The target is the addiction module toxin of the RelE/StbE family from Cruoricaptor ignavus, and the binder is a nanobody whose residues are numbered sequentially along the chain.

Target sequence: MAEIEIFWSEIAINQRKDIVKYWNKRNGNSNYSNRLNRLINKKLNTVKLHPKIGTLIENFDARMLHIENFGLVYQLKTNQVRILAFWDQRQDPEKLLEC

Starting nanobody, the first reference: QVQLVETGGGLVQPGGSLKLSCAASGSTSGIFSYGWYRQAPGKQRELVATMLLGVITYSEDSVKGRFTISRDNAKNTVYLQMNSLKPEDTAVYYCNAYSSDGGVEEYWGQGTQVTVSS

Backbone model:
């Protein structure tokens, strides 16, 4: 079986880093961000096994799924899952990119 | 609920330019993707350009270099700048959006006619 690799875009990496920074500062510890990172890894392992589980977003040829209150948008490429975006769905997604 | 309204269509000569607008109203804070589609008579609706989270953009090869998707500062209006227009660009142009409110919801506008003719 072909092994599927996870690739995080530069934008998505920065979004993830900003979210971790926000919750660490807000809580004064890393407990939530560590839990969030475990949930992300678990969900991405599920995507490796079932790449089409996300809801199709035809206008970008991509799929979206949820990790708690966060949206994750990814594309399927040959042997690769490309993470395009990761953001808090309770906030305006474009505000998070302004950081 | 989100409402999308397209404006800016019209009749233009080959080589001309138009700027389409898509105004979003209602519960717009959840919108994470905008798209422009077009449908020519007797053809299927086709994707033209998209914007994800206001910064990641894509244009189809047939319009690349001629059409540019952008947005206003308030982030509630998305534009399609169309330059070097050709007769084959004649179509009804539709705005679409995806919102994360209540899962993943898709919205469409009513369309605006673009006609490129001498």
């Amino acid at each position: 079986m072909a092994e599927i690799e996870i690739f995080w875009s530069e934008i998505a990496i920065n979004q993830r880093k900003d979210i971790v920074k926000y919750w660490n500062k807000r809580n004064g510890n890393s407990n939530y961000s560590n839990r969030l990172n475990r949930l992300i890894n678990k969900k991405l392992n599920t995507v490796k096994l079932h790449p089409k589980i996300g809801t199709l977003i035809e206008n970008f040829d991509a799929r979206m799924l949820h990790i708690e209150n966060f949206g994750l948008v990814y594309q399927l490429k040959t042997n690769q899952v490309r993470i395009l975006a990761f953001w808090d769905q309770r906030q305006d997604p474009e505000k998070l990119l302004e950081c | 609920q989100v409402q999308l309204v397209e404006t800016g269509g019209g009749l233009v000569q080959p080589g001309g330019s138009l700027k389409l607008s898509c105004a979003a109203s209602g519960s717009t804070s959840g919108i994470f993707s905008y798209g422009w589609y077009r449908q020519a008579p007797g053809k299927q609706r086709e994707l033209v350009a998209t914007m994800l989270l206001g910064v990641i953009t894509y244009s189809e090869d047939s319009v690349k270099g001629r059409f540019t998707i952008s947005r206003d500062n308030a982030k509630n209006t998305v534009y399609l700048q169309m330059n070097s227009l050709k007769p084959e660009d004649t179509a009804v142009y539709y705005c679409n959006a995806y919102s994360s409110d209540g899962g993943v919801e898709e919205y469409w506008g009513q369309g605006t006619q673009v006609t490129v003719s001498s």

Every structure here, and every verdict on whether a change helps or hurts binding, is a computer prediction that no experiment has confirmed.

## Ser29→Thr, Phe32→Leu and Leu52→Gly

Carrying Ser29→Thr, Phe32→Leu and Leu52→Gly, the complex with the target is predicted to be less stable than the reference, which stays as it was. In the reference, Phe32 in CDR1 packs against the target's Ile57, Met64, Val73, Trp87 and Pro93, while Leu52 in CDR2 covers Phe60, Val73 and Leu84. Ser29 only brushes the target. The model finds no dependable placement for the variant. A likely reason is lost greasy surface, since glycine has no side chain to offer and leucine lacks phenylalanine's ring, but the three mutations can't be judged separately.

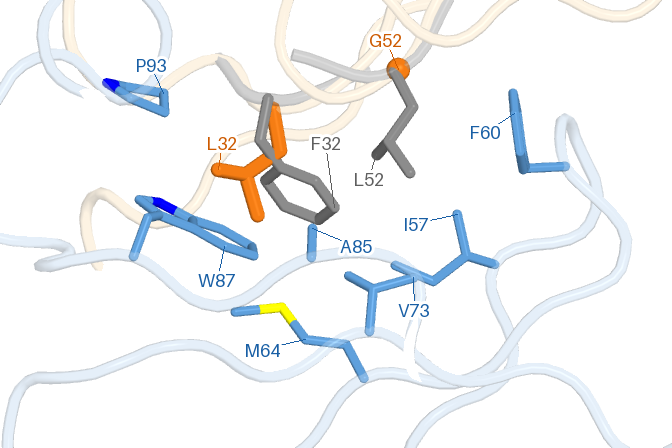
Phe32→Leu and Leu52→Gly laid onto the earlier design's pose, with the old side chains in gray, the new ones in orange and target residues including Ile57, Phe60, Met64 and Trp87 in blue. Dashes in these pictures mark polar contacts in a single prediction; the text counts only contacts that most of the models share.

## Val55→Tyr

Predicted binding after Val55→Tyr is worse than that of the reference, so valine stays. Val55, in CDR2, packs on the target's Leu97, near the end of a helix. With tyrosine there, the model no longer settles on a trustworthy pose. This mutation is tested alone, so the loss belongs to it, at least in this version of the nanobody. Perhaps the much larger tyrosine can't be accommodated among the neighbours it has here.

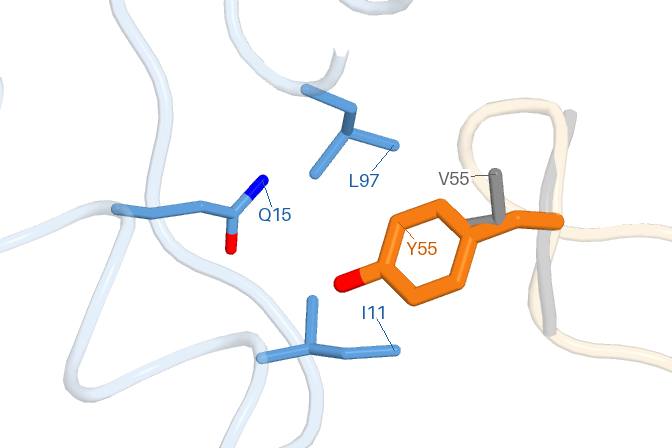
Val55→Tyr laid onto the earlier design's pose, near the target's Ile11, Gln15 and Leu97.

## Tyr34→Asn, Leu52→Ile and Val104→Leu

In this model, Tyr34→Asn, Leu52→Ile and Val104→Leu together appear to leave the binder worse at binding the target, and the reference is kept. Tyr34 in CDR1 makes only light contact with Asn59 and Glu94. The other two do more: Leu52 packs on Phe60, Val73 and Leu84, and Val104 in CDR3 packs on Thr55 and Met64. Their replacements are still greasy, yet the variant has no reliable pose. Differences in side-chain shape may matter in these packed spots, though the trial doesn't show which mutation does the harm.

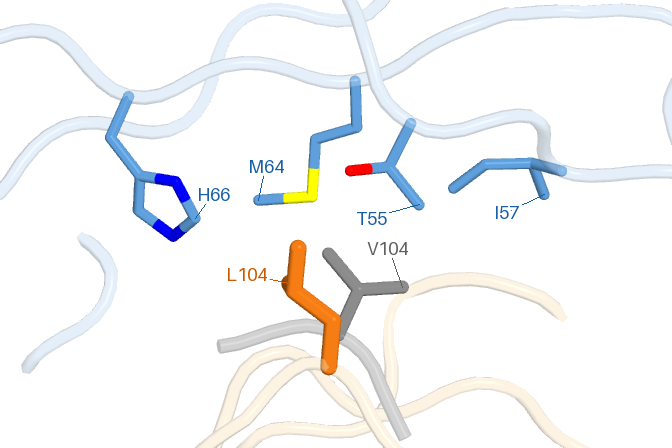
Val104→Leu laid onto the earlier design's pose, near the target's Thr55, Ile57, Met64 and His66.

## Phe32→Tyr, Gly54→His and Tyr98→Glu

On this prediction, Phe32→Tyr, Gly54→His and Tyr98→Glu would make binding weaker, and the reference stands. Phe32 sits on the target's greasy strand surface, and Gly54 in CDR2 only grazes Glu94. Tyr98, in CDR3, packs on Ile57 and Asn59, and its side chain hydrogen-bonds to the backbone of Glu58. None of these contacts can be relied on in the variant. Glutamate is charged and has no ring, so it is probably a poor stand-in for tyrosine against Ile57, but the blame can't be assigned to one mutation.

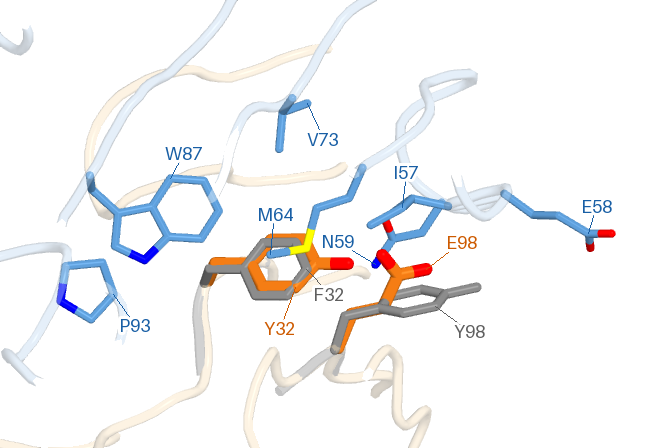
Phe32→Tyr and Tyr98→Glu laid onto the earlier design's pose, near target residues including Ile57, Glu58, Asn59 and Trp87.

## Ser100→Glu

Carrying Ser100→Glu, the complex is predicted to be less stable than the reference, and serine is retained. Ser100 lies in CDR3, where it packs on Gln89 in a loop of the target. Glutamate leaves the model without a firm placement. As the only mutation, it accounts for the drop. The simplest inference is size and charge: a longer, negatively charged side chain replaces a small neutral one.

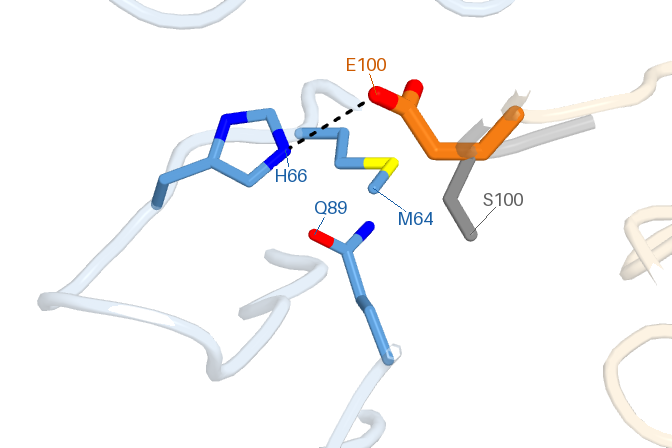
Ser100→Glu near the target's Met64, His66 and Gln89.

## Tyr98→Lys

Predicted binding after Tyr98→Lys is worse than that of the reference, which carries on unchanged. This time the CDR3 tyrosine is replaced alone, so the result speaks for position 98 directly. At stake are its packing on Ile57 and Asn59 and its hydrogen bond to the backbone of Glu58, and the model gives no confident replacement for either. Lysine is long and can hydrogen-bond, but it has no aromatic ring, which is probably what this spot misses.

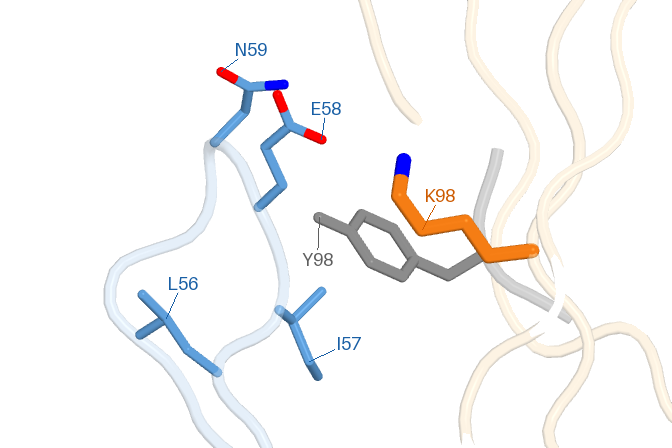
Tyr98→Lys near the target's Leu56, Ile57, Glu58 and Asn59.

## Tyr58→Lys

In this model, Tyr58→Lys appears to leave the binder better at binding the target, and the variant becomes the new reference. Tyr58, at the far end of CDR2, has no lasting contact with the target. Lys58 reaches Phe60 and Gln75, but only lightly. The mutation is made alone, so the predicted gain is its own, yet such thin contacts don't really explain it.

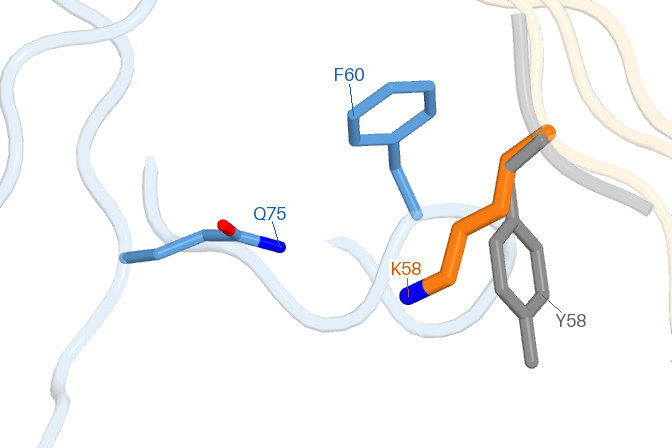
Tyr58→Lys near the target's Phe60 and Gln75.

## Phe32→Leu, Leu52→Phe and Asn96→Ile

On this prediction, Phe32→Leu, Leu52→Phe and Asn96→Ile would make binding much weaker, and the reference with Lys58 is kept. The first two mutations reshuffle greasy side chains over the target's Phe60, Met64, Val73 and Trp87. The third alters CDR3, where Asn96 hydrogen-bonds to the target's Asn59. Isoleucine's side chain can't make that bond, which may contribute to the loss. With no dependable pose and three mutations at once, the shares remain unknown.

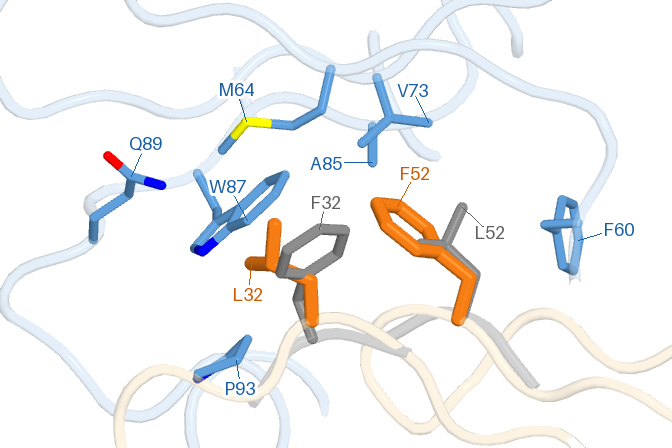
Phe32→Leu and Leu52→Phe laid onto the earlier design's pose, near target residues including Phe60, Met64, Val73 and Trp87.

## Ile31→Ala, Tyr98→Asn and Ser100→Thr

Carrying Ile31→Ala, Tyr98→Asn and Ser100→Thr, the complex is predicted to be far less stable than the reference, which remains in place. Ile31 in CDR1 touches Pro93 only lightly. Tyr98 holds Ile57, Asn59 and the backbone of Glu58, and Ser100 now hydrogen-bonds to Gln89. The variant has no reliable pose. Asparagine is polar but much smaller than tyrosine and has no ring, so lost packing at position 98 is a reasonable suspect, though not an isolated one.

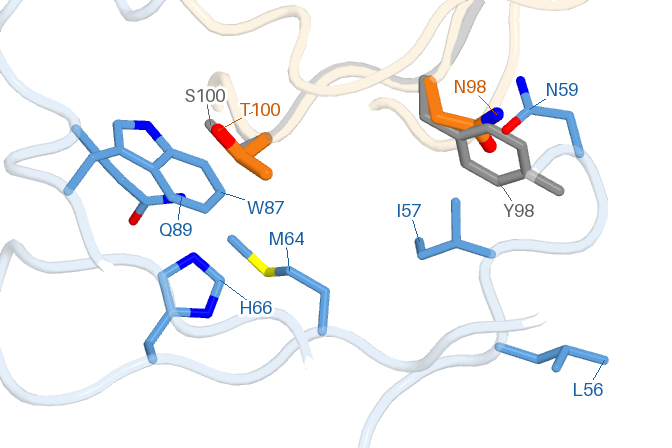
Tyr98→Asn and Ser100→Thr laid onto the earlier design's pose, near target residues including Ile57, Asn59, His66 and Gln89.

## Gly35→Pro and Ser100→Asn

Predicted binding after Gly35→Pro and Ser100→Asn is far worse than that of the reference, so neither mutation is carried forward. Gly35, in CDR1, sits lightly against the target's Asn59, while Ser100 hydrogen-bonds to Gln89. The model can't place the variant with confidence. Proline stiffens the chain where glycine leaves it flexible, which may disturb CDR1, but the larger side chain at position 100 could be just as responsible.

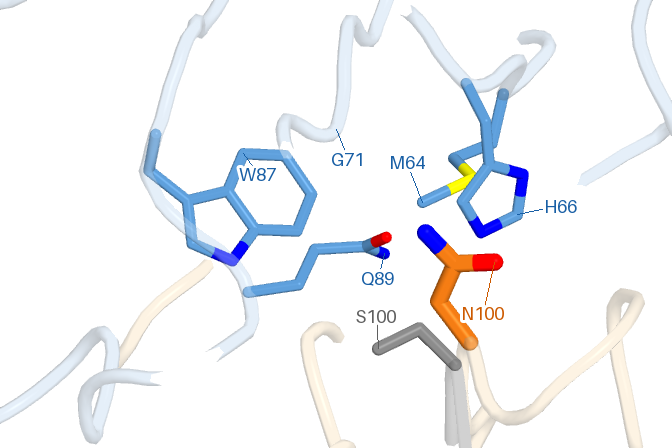
Ser100→Asn laid onto the earlier design's pose, near target residues including Met64, His66, Trp87 and Gln89.

## Gly54→Asn

In this model, Gly54→Asn appears to leave the binder better at binding the target, and it joins Lys58 in the new reference. The contacts give no reason for this. Gly54 in CDR2 grazes Glu94, whereas Asn54 has no lasting contact at all, and Arg71 in the framework gives up a salt bridge with the target's Glu98. The gain belongs to this single mutation, but its cause lies outside what the contacts show.

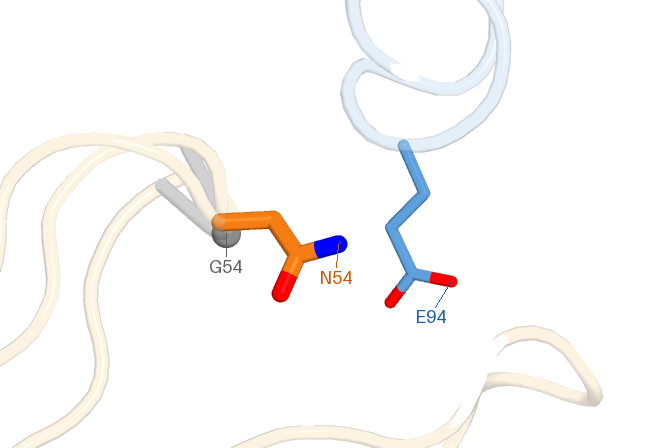
Gly54→Asn near the target's Glu94.

## Met51→Val, Leu53→Ile and Ser100→Ile

On this prediction, Met51→Val, Leu53→Ile and Ser100→Ile would make binding much weaker, and the reference is unchanged. Met51 in CDR2 touches Phe60 only slightly. Its neighbour Leu53 packs on Ala85, Trp87 and Pro93, and Ser100 both packs on and hydrogen-bonds to Gln89. No trustworthy pose survives. Isoleucine's side chain can't hydrogen-bond to Gln89, which may explain part of the loss, with the other two mutations still in question.

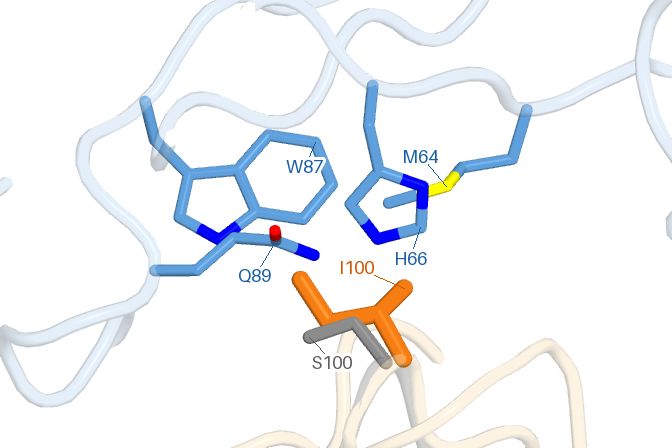
Ser100→Ile laid onto the earlier design's pose, near the target's Met64, His66, Trp87 and Gln89.

## Ser33→Val, Gly102→Arg and Glu106→Asn

Carrying Ser33→Val, Gly102→Arg and Glu106→Asn, the complex is predicted to be more stable than the reference, and all three mutations are carried forward. Ser33 in CDR1 hydrogen-bonds to Asn59. Val33 trades that bond for packing on Ile57, Asn59 and Phe60, a plausible gain for a greasy side chain. Tyr37 picks up a hydrogen bond to Asn59, while Thr50 loses one to that residue's backbone and Ser100 loses its packing on Gln89. Positions 102 and 106, in CDR3, have no lasting contact before or after, but their contribution can't be ruled out.

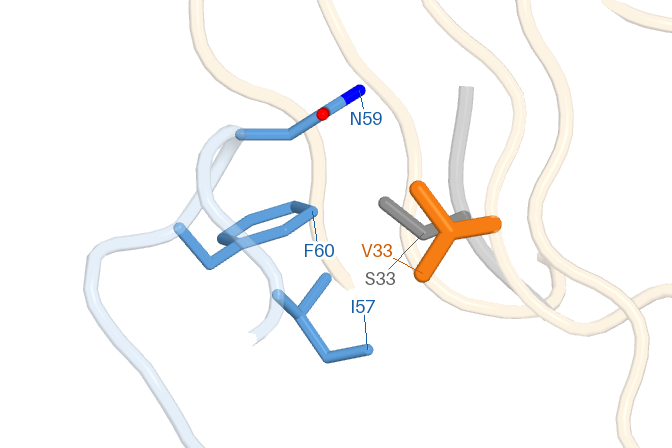
Ser33→Val near the target's Ile57, Asn59 and Phe60.

## Met51→Ile, Leu52→Ala and Tyr98→Asp

Predicted binding after Met51→Ile, Leu52→Ala and Tyr98→Asp is far worse than that of the reference, which holds its place. Met51 has little contact to lose. Leu52 packs on Phe60, Val73 and Ala85, and Tyr98 keeps its hold on Ile57, Asn59 and the backbone of Glu58. The variant has no firm pose. Alanine and aspartate both offer less greasy surface than the residues they replace, a likely but unseparated cause.

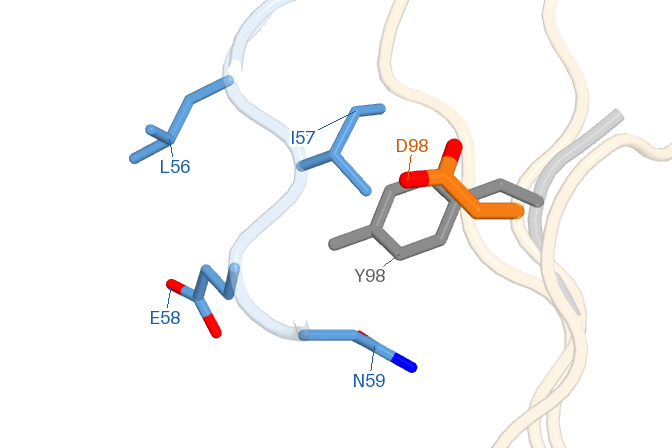
Tyr98→Asp laid onto the earlier design's pose, near the target's Leu56, Ile57, Glu58 and Asn59.

## Val55→Tyr, Ile56→Leu and Ser99→Thr

In this model, Val55→Tyr, Ile56→Leu and Ser99→Thr together appear to leave the binder better at binding the target, and the variant becomes the reference. Val55 packs on Ile11. Tyr55 keeps that contact, and its side chain adds hydrogen bonds to Gln15 and to the backbone of Leu84, which probably helps. Leu56 keeps Phe60 and Leu84 but drops Ile11, Lys58 now packs on Phe60, and position 99 stays out of contact. The same tyrosine, tried alone in the starting design, was predicted to hurt. Whether its companions or the altered background make the difference is unresolved.

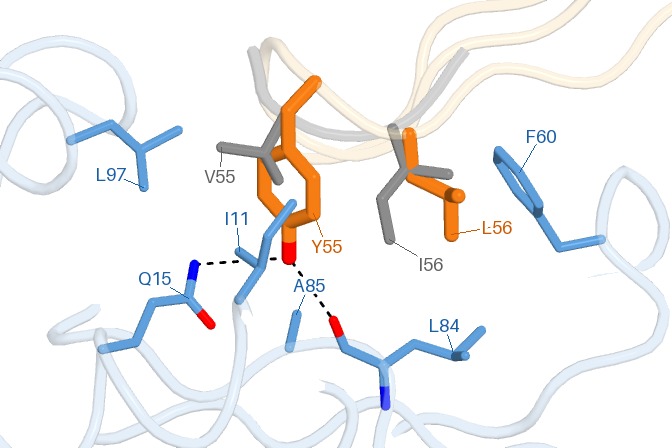
Val55→Tyr and Ile56→Leu near target residues including Ile11, Gln15, Phe60 and Leu84.

## Val33→Leu, Tyr55→Thr and Val104→Ile

On this prediction, Val33→Leu, Tyr55→Thr and Val104→Ile would make binding much weaker, so the reference keeps Val33, Tyr55 and Val104. Here the contacts can be compared. Leu33 holds Phe60 but loses Ile57 and Asn59. Thr55 still packs on Ile11 but loses both of tyrosine's hydrogen bonds, perhaps because it is too short to reach. Ile104 keeps Thr55 and Met64 of the target. Elsewhere, Leu47 and Thr50 let go of Asn59, while Arg71 gains a salt bridge with Glu94 that evidently doesn't compensate.

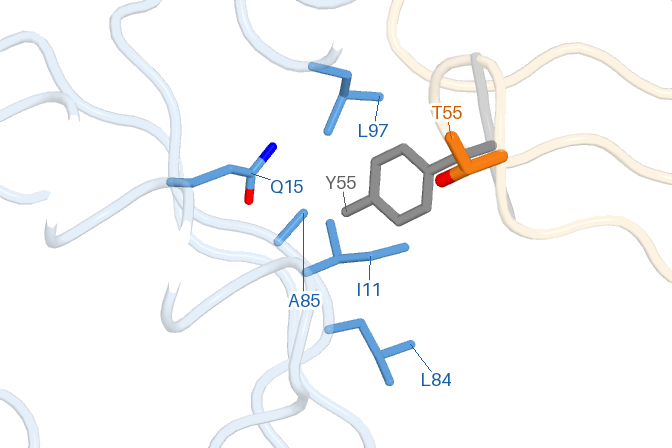
Tyr55→Thr near the target's Ile11, Gln15, Leu84, Ala85 and Leu97.

## Ser29→Pro and Asn96→Gln

Carrying Ser29→Pro and Asn96→Gln, the complex is predicted to be more stable than the reference, and both mutations are adopted. Pro29 in CDR1 gains a faint touch on Gln89. Gln96 preserves the hydrogen bond to Asn59, as might be expected from a side chain with the same amide group. Other contacts thin out: Val33 leaves Ile57, Tyr37 stops packing on Asn59, and Leu52 leaves Ala85. The contacts therefore don't account for the improvement, nor show which mutation brings it.

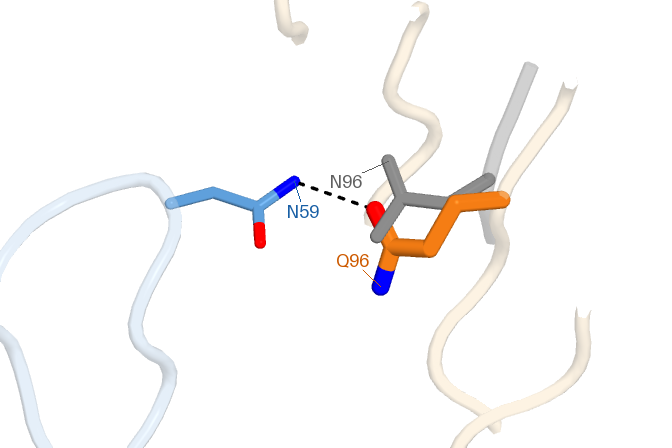
Asn96→Gln near the target's Asn59.

## The final design

This last variant is the best of the series, and its binding is predicted to be far better than that of the starting nanobody.

Final nanobody: QVQLVETGGGLVQPGGSLKLSCAASGSTPGIFVYGWYRQAPGKQRELVATMLLNYLTKSEDSVKGRFTISRDNAKNTVYLQMNSLKPEDTAVYYCQAYTSDRGVENYWGQGTQVTVSS

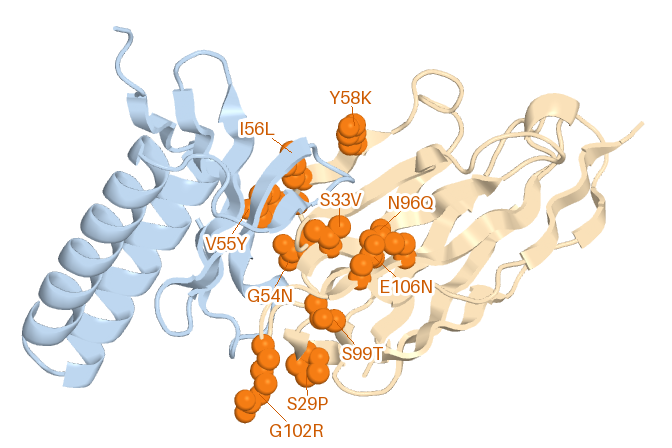
The whole final complex, with the target in pale blue, the binder in pale orange and the side chains that differ from the start as orange spheres.

## What this target wants from a binder

The predictions favor a greasy core with polar contacts around it. Phe32 covers the target's Ile57, Met64, Val73 and Trp87, and Leu52, Leu53 and Val104 extend that packing. Every variant that altered one of these four was predicted to be worse, even with another greasy residue, though always alongside other mutations.

Position 98 wants tyrosine. Lysine fails there alone, and glutamate, asparagine and aspartate fail in company, so the ring appears to matter. Position 100 favors small, polar serine: glutamate fails alone, and threonine, asparagine and isoleucine fail in combinations.

Around the target's Asn59 and Phe60, valine at position 33 and an amide at position 96 both belong to improved variants, while leucine at 33 and isoleucine at 96 appear in much weaker ones. At position 55, tyrosine can reach Gln15 and the backbone of Leu84, but its benefit seems to depend on its surroundings. Lys58 and Asn54 each help alone, for reasons the contacts leave open.

What to avoid, on these predictions, is trimming the greasy core, putting charge at positions 98 or 100, and, more tentatively, placing proline at position 35.